Side-chain replacements in a nanobody directed at a GNAT family acetyltransferase

The target was a GNAT family acetyltransferase from Bacillota.

Target sequence: MEEMDLQKLTFFTEGNTFTGSKTKDWEKGVMLRYLVRPNKEAGELEAFTWKEDLCFDRAAEKNEAHFPLNEEGLSQVQQWLQGEYAAL

Starting nanobody, numbered sequentially along the chain: EVQLLESGGGEVQPGGSLRLSCAASGFTLSSYVMSWYRQAPGKQREWVSYILKSGYTNYAESVKGRFTISRDNAKNTLYLQMSSLRAEDTAVYYCAKLVPTGGYGYLYDVELVWGQGTLVTVKP

All structures and changes in binding were computed, not measured.

The first variant carried Y106S in CDR3, where the binder's Tyr106 lay against target Phe12, Phe18, Val36, Leu74 and Leu81. Predicted binding was essentially unaffected, and the starting design remained the running best. Ser106 only grazed target Asp5 and Gln82, but new CDR2 contacts with target Trp80 and Ala65 may have offset the loss of the ring.

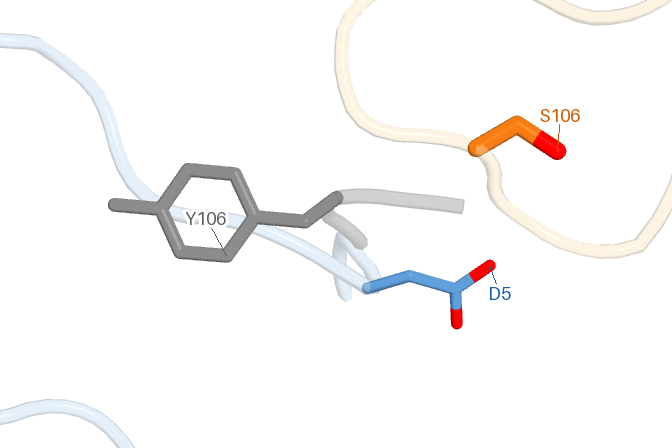
Y106S near target Asp5, with the old binder laid onto the new pose (old side chain gray, new one orange, target residues blue). The close-ups each come from a single predicted structure, whose polar contacts are dashed; the text goes by what most predictions agree on, which may be fewer bonds.

Y56F removed the hydroxyl from a CDR2 tyrosine resting on target Trp80. With this replacement in the binder, predicted affinity held, and the running best was unchanged. Phe56 met target Phe67 and Trp80, suggesting that the ring was sufficient for this aromatic patch.

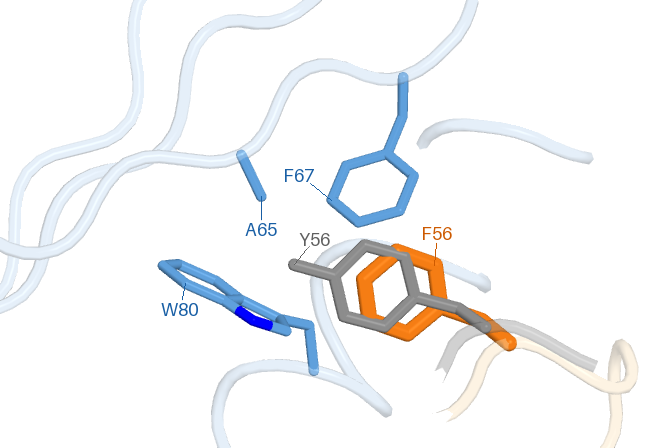
Y56F beside target Ala65, Phe67 and Trp80.

Y106G removed the whole side chain from the hydrophobic patch around target Phe18 and Leu81. The variant was predicted to come out level with the running best and was not kept. Gly106 made only glancing contacts, and binder Tyr108 replaced Tyr104 against target Met4. Despite its extensive contacts, Tyr106 apparently gave little net benefit.

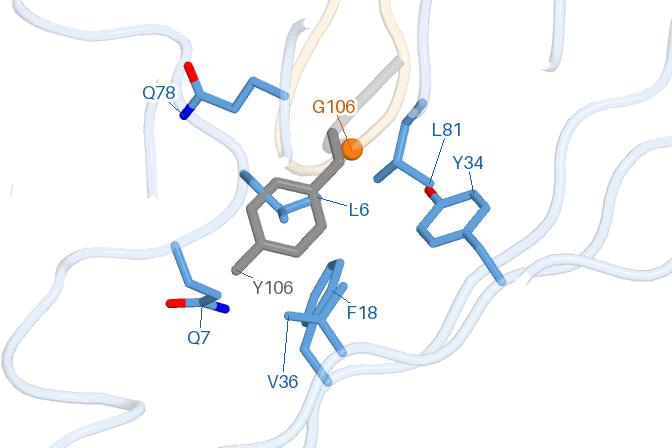
Y106G with target Leu6, Phe18, Tyr34, Val36 and Leu81.

Y108F altered a CDR3 tyrosine that only brushed target Lys22, Gln78 and Gln82. It yielded a binder predicted to grip more firmly, which became the running best. The pose shifted, and Phe108 settled among target Lys22, Leu32 and Tyr34 on the strands and Leu81, Gln82 and Tyr85 on the helix. Binder Gly105 and Leu107 gained backbone hydrogen bonds to target Asp5 and Gln82, respectively, while binder Tyr106 lost hydrophobic contacts. Without a hydroxyl to bury, the ring probably entered this largely nonpolar pocket more easily.

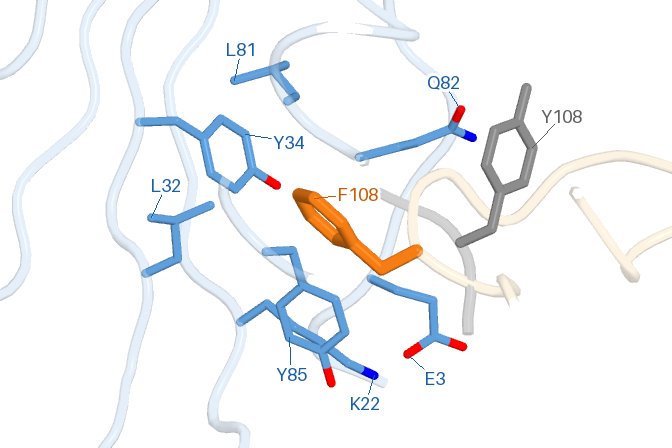
Y108F among target Lys22, Leu32, Tyr34, Leu81, Gln82 and Tyr85.

Y50D replaced a CDR2 tyrosine that hydrogen-bonded to target Trp80 and Glu84 and lay against both residues and Gly83. The variant's predicted affinity decreased sharply, and it was set aside. Asp50 scarcely reached target Trp80, the pose moved, and binder Tyr37 lost its hydrogen bond to the backbone of target Ala86. A short carboxylate probably could not cover the helix and may have been repelled by target Glu84.

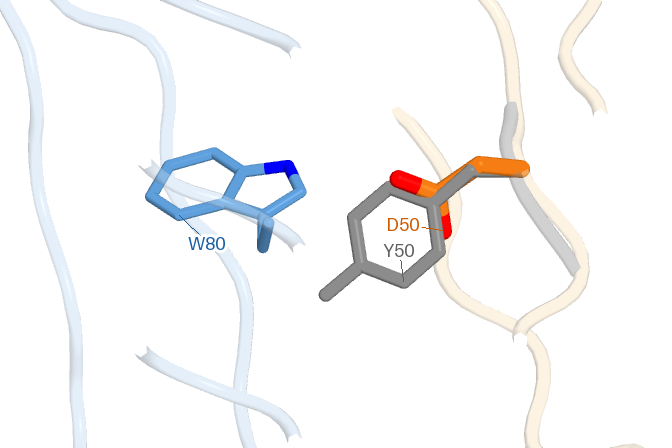
Y50D near target Trp80, with the old binder laid onto the new pose.

V33S and V110Q were introduced together. Val33 in CDR1 had touched target Gln79, and Val110 in CDR3 had touched target Gln82 and Tyr85. Computed affinity sank far below that of the running best, and the pair was dropped. The complex could not be modelled reliably, so no new contacts explained the result. Both replacements made a nonpolar side chain polar, but their effects could not be separated.

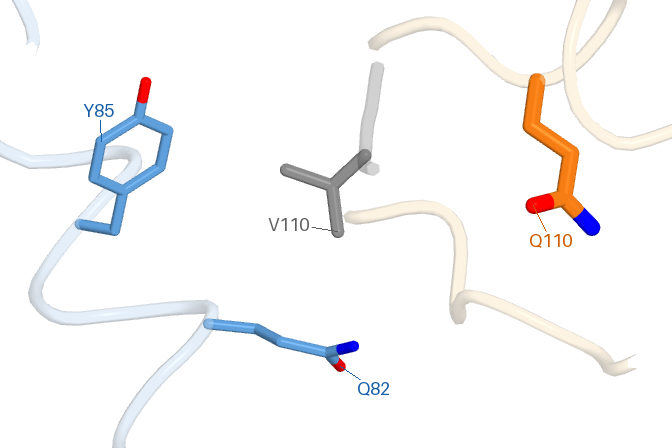
V110Q near target Gln82 and Tyr85, with the variant laid onto the earlier design's pose.

N58S and Y106S were examined next. Asn58 in CDR2 had hydrogen-bonded to target Glu84, while binder Tyr106 now bonded to target Asp5 through its backbone. Predicted binding was greatly enhanced, and both replacements joined Y108F in the running best. Ser58 hardly touched target Glu84, Ser106 kept the backbone bond, and binder Gly105 lost its bond to the backbone of target Asp5. These contacts did not explain the gain, and neither replacement was tested alone in this pose.

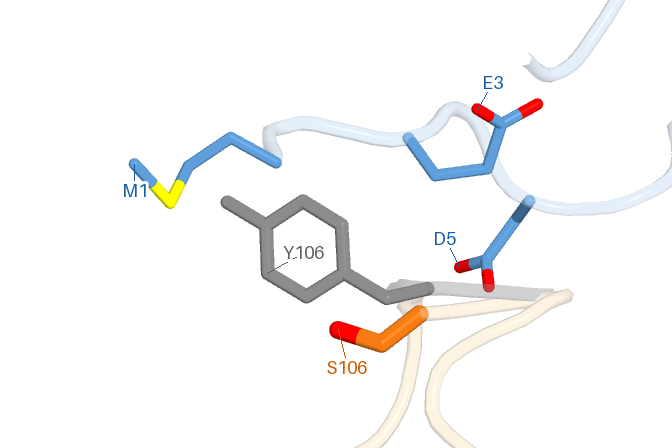
Y106S with target Met1, Glu3 and Asp5.

Y50W enlarged the CDR2 ring that covered target Gly83 and bonded to target Trp80 and Glu84. When it was put into the binder, predicted affinity fell steeply, so tyrosine was retained. In a shifted pose, Trp50 met target Phe67, Gln79 and Trp80 and hydrogen-bonded to target Gln76, while framework Tyr37 and Trp47 lost their hold on target Ala86 and Ala87. The indole was probably too bulky for a site that aspartate had underfilled.

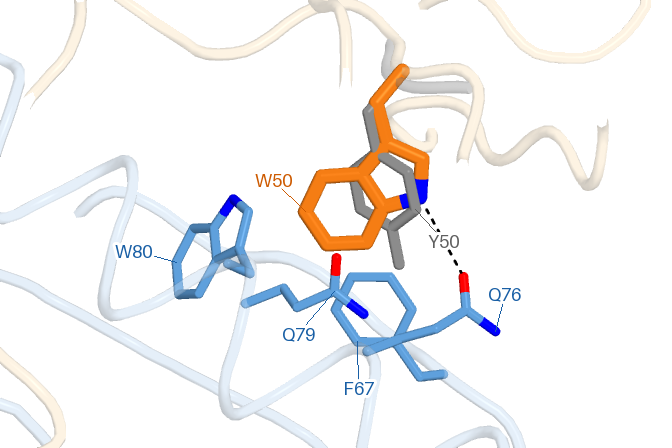
Y50W with target Phe67, Gln76, Gln79 and Trp80, the old binder laid onto the new pose.

L107E placed a charge in CDR3, where Leu107 leaned on target Gln78 and made a backbone hydrogen bond to target Gln82. The variant was predicted to come out far behind the running best and was discarded. Glu107 kept that bond, and binder Asp109 gained a salt bridge to target Lys22, but the backbone bonds then linking binder Gly105 and Ser106 to target Asp5 disappeared. A carboxylate near the target's acidic N-terminal loop may have displaced this stretch of CDR3.

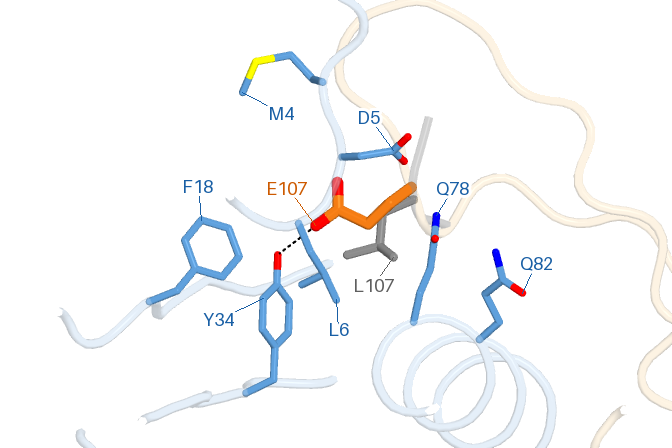
L107E with target Asp5, Leu6, Tyr34, Gln78 and Gln82.

S54N lengthened a CDR2 serine that touched and hydrogen-bonded to target Gln76. It yielded a binder expected to grip about as firmly as the running best, which stayed in place. Asn54 made the same contacts, so either small polar side chain seemed adequate.

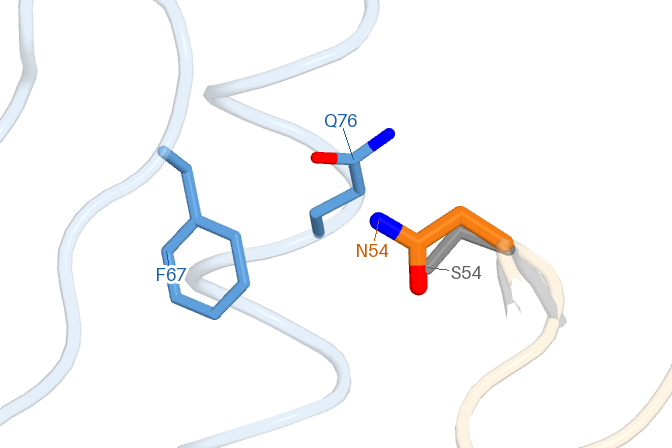
S54N beside target Phe67 and Gln76.

S106W put a large ring on the CDR3 residue whose backbone bonded to target Asp5. The variant's predicted affinity decreased, and serine was kept. Trp106 merely skimmed target Met4, and both it and binder Gly105 lost their bonds to Asp5. As tyrosine had earlier shown no advantage over serine or glycine, backbone placement probably mattered more here than side-chain surface.

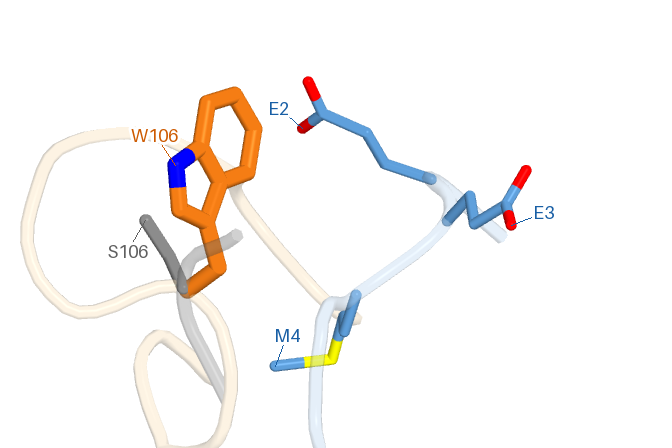
S106W near target Glu2, Glu3 and Met4.

F108Y restored the hydroxyl to the CDR3 ring lodged among target Glu3, Lys22, Leu32, Tyr34, Leu81, Gln82 and Tyr85. Modelled affinity sank far below that of the running best, and phenylalanine stayed. Tyr108 touched target Glu3 and Lys22 and made a backbone bond to target Asp5, but left the hydrophobic residues, and binder residues 105 to 107 lost their backbone bonds. This supported the inference that the pocket disfavored a hydroxyl.

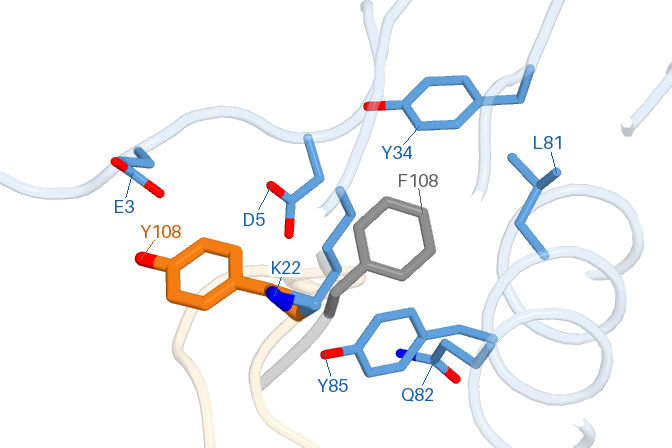
F108Y with target Glu3, Asp5, Lys22, Tyr34, Leu81 and Tyr85.

L107F was examined at the CDR3 leucine adjoining target Gln78 and Gln82. Predicted binding was greatly diminished, and the replacement was not kept. Phe107 preserved those contacts and also reached target Leu6 and Tyr34, but binder Gly105 and Ser106 released target Asp5, and binder Val110 left target Tyr85. Like glutamate, the ring seemed to disturb the surrounding loop at a cost that its new contacts did not repay.

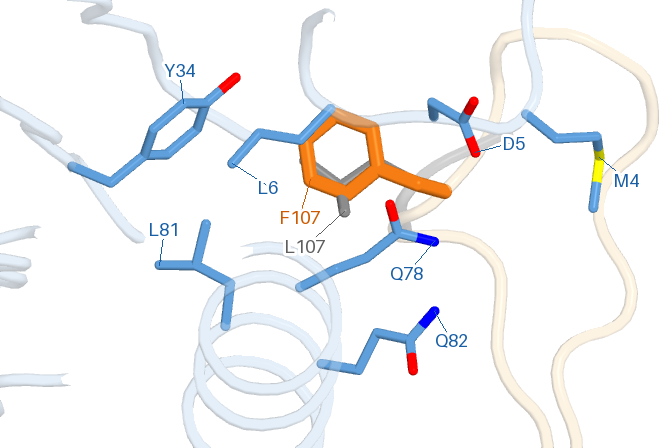
L107F with target Asp5, Leu6, Tyr34, Gln78 and Gln82.

V33A shortened the CDR1 valine against target Gln79, while Y56Q replaced the CDR2 ring lying on target Ala65, Phe67 and Trp80. The pair was predicted to come out far behind the running best and was dropped. Ala33 still touched Gln79, but Gln56 found no stable partner, the pose shifted, and binder Ser54 lost target Gln76. Loss of the ring was a plausible cause, although neither replacement was isolated.

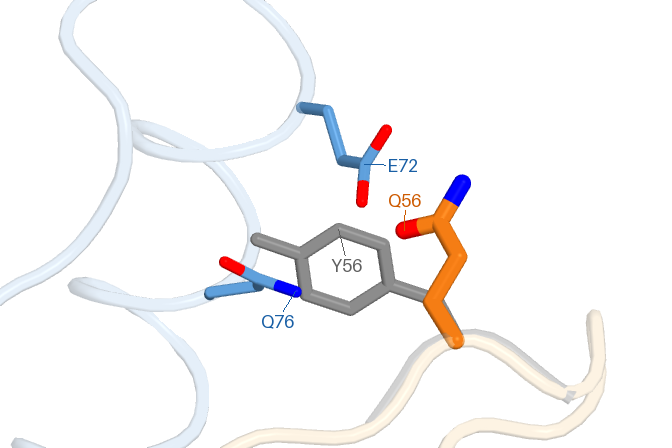
Y56Q with target Glu72 and Gln76, the old binder laid onto the new pose.

L98V shortened a leucine near the start of CDR3 that contacted target Gln82. It yielded a binder predicted to grip far less firmly, so leucine was retained. Val98 touched target Ala86 instead, and binder Val33, Leu52 and Ser54 lost interactions with target Gln79, Phe67 and Gln76, respectively. The shorter, beta-branched side chain may have changed how the helix sat against the other loops.

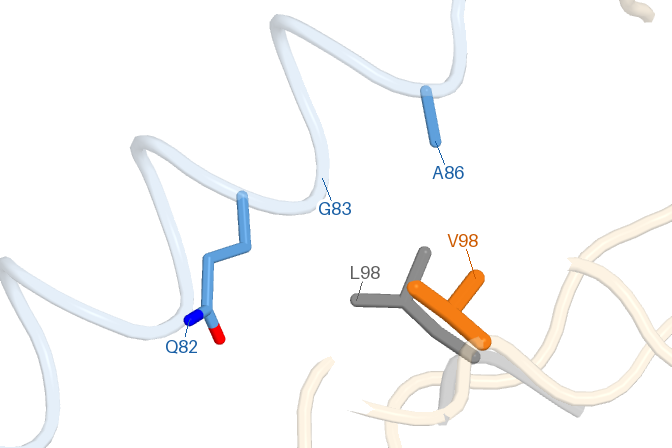
L98V beside target Gln82, Gly83 and Ala86.

K53T replaced a CDR2 lysine that lay against target Gln79 and bonded to it through the backbone. The variant's predicted affinity increased, and it became the running best. Thr53 kept those contacts and added side-chain hydrogen bonds to target Gln76 and Gln79, while binder Ser54 gained a backbone bond to Gln76. A hydroxyl held close to the backbone probably suited these helix amides better than a long, flexible lysine.

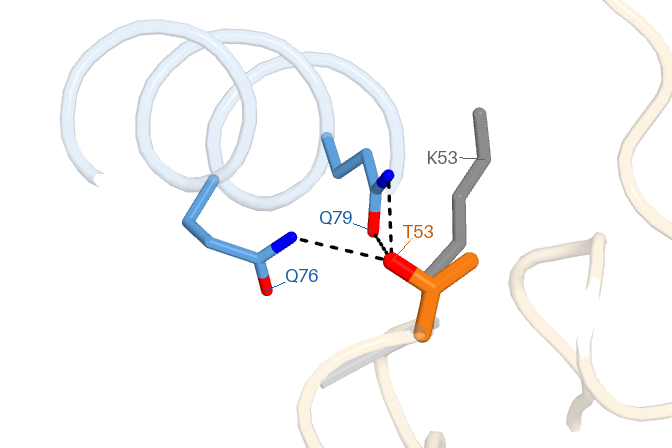
K53T beside target Gln76 and Gln79.

L98Q and F108S made CDR3 more polar, where Leu98 had touched target Gln82 and Phe108 had filled the pocket around target Leu32, Tyr34 and Leu81. Computed affinity sank far below that of the running best, and neither was kept. Gln98 only grazed the helix, Ser108 hydrogen-bonded to target Gln82, and the backbone bonds to target Asp5 were lost. Binder Leu107 moved against target Tyr34 and Leu81, apparently without making up for the lost nonpolar contacts. The share of each replacement remained unknown.

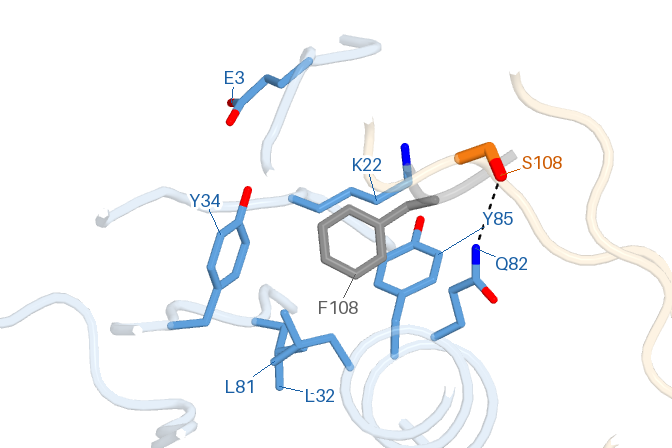
F108S among target Lys22, Leu32, Tyr34, Leu81, Gln82 and Tyr85.

S54T and Y56E were examined together in CDR2, where Ser54 had bonded to target Gln76 and Tyr56 had covered target Ala65, Phe67 and Trp80. Predicted binding was greatly diminished, and the running best stood. Thr54 still touched Gln76, but neither it nor binder Thr53 hydrogen-bonded to that residue, and Glu56 scarcely reached target Phe67. A carboxylate probably suited the aromatic patch poorly, though the threonine may also have contributed.

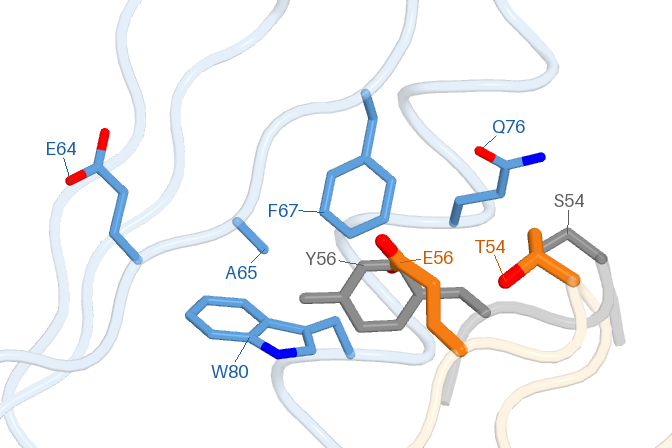
Y56E and S54T with target Glu64, Ala65, Phe67, Gln76 and Trp80.

The best design overall carried K53T, N58S, Y106S and Y108F. It was predicted to bind far better than the starting design, and its interface was modelled with confidence.

Final sequence: EVQLLESGGGEVQPGGSLRLSCAASGFTLSSYVMSWYRQAPGKQREWVSYILTSGYTSYAESVKGRFTISRDNAKNTLYLQMSSLRAEDTAVYYCAKLVPTGGYGSLFDVELVWGQGTLVTVKP

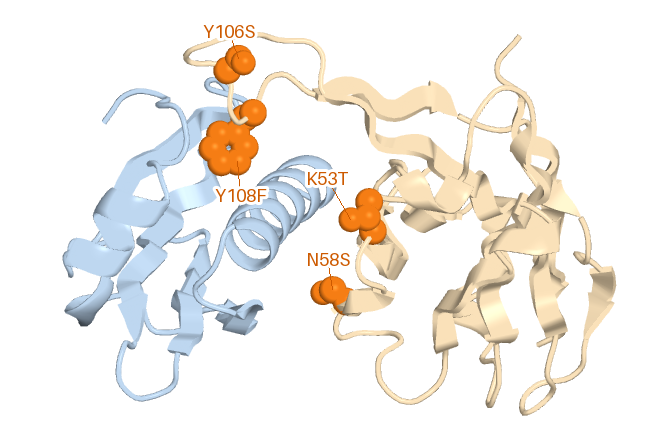
The final complex, with the target pale blue, the binder pale orange and the side chains that differ from the start as orange spheres.

Taken together, the predictions favored a binder that followed the target helix from Gln76 to Ala87 and filled the pocket between that helix and the strands. In CDR3, this meant phenylalanine at 108 for the pocket, leucines at 98 and 107 against target Gln82 and Gln78, and a backbone able to bond to target Asp5, with serine sufficient at 106. In CDR2, it meant tyrosine at 50 against target Trp80 and Glu84, an aromatic ring at 56, and threonine at 53 with a small polar neighbor at 54 for target Gln76 and Gln79. Binder Ser58, Val33 and Val110 were supported only by paired replacements, and framework Tyr37 and Trp47, which held the end of the helix, were never varied. The predictions disfavored a hydroxyl on the ring at 108, aspartate or tryptophan at 50, glutamate or phenylalanine at 107, valine at 98, tryptophan at 106, and pairs that removed the ring at 56.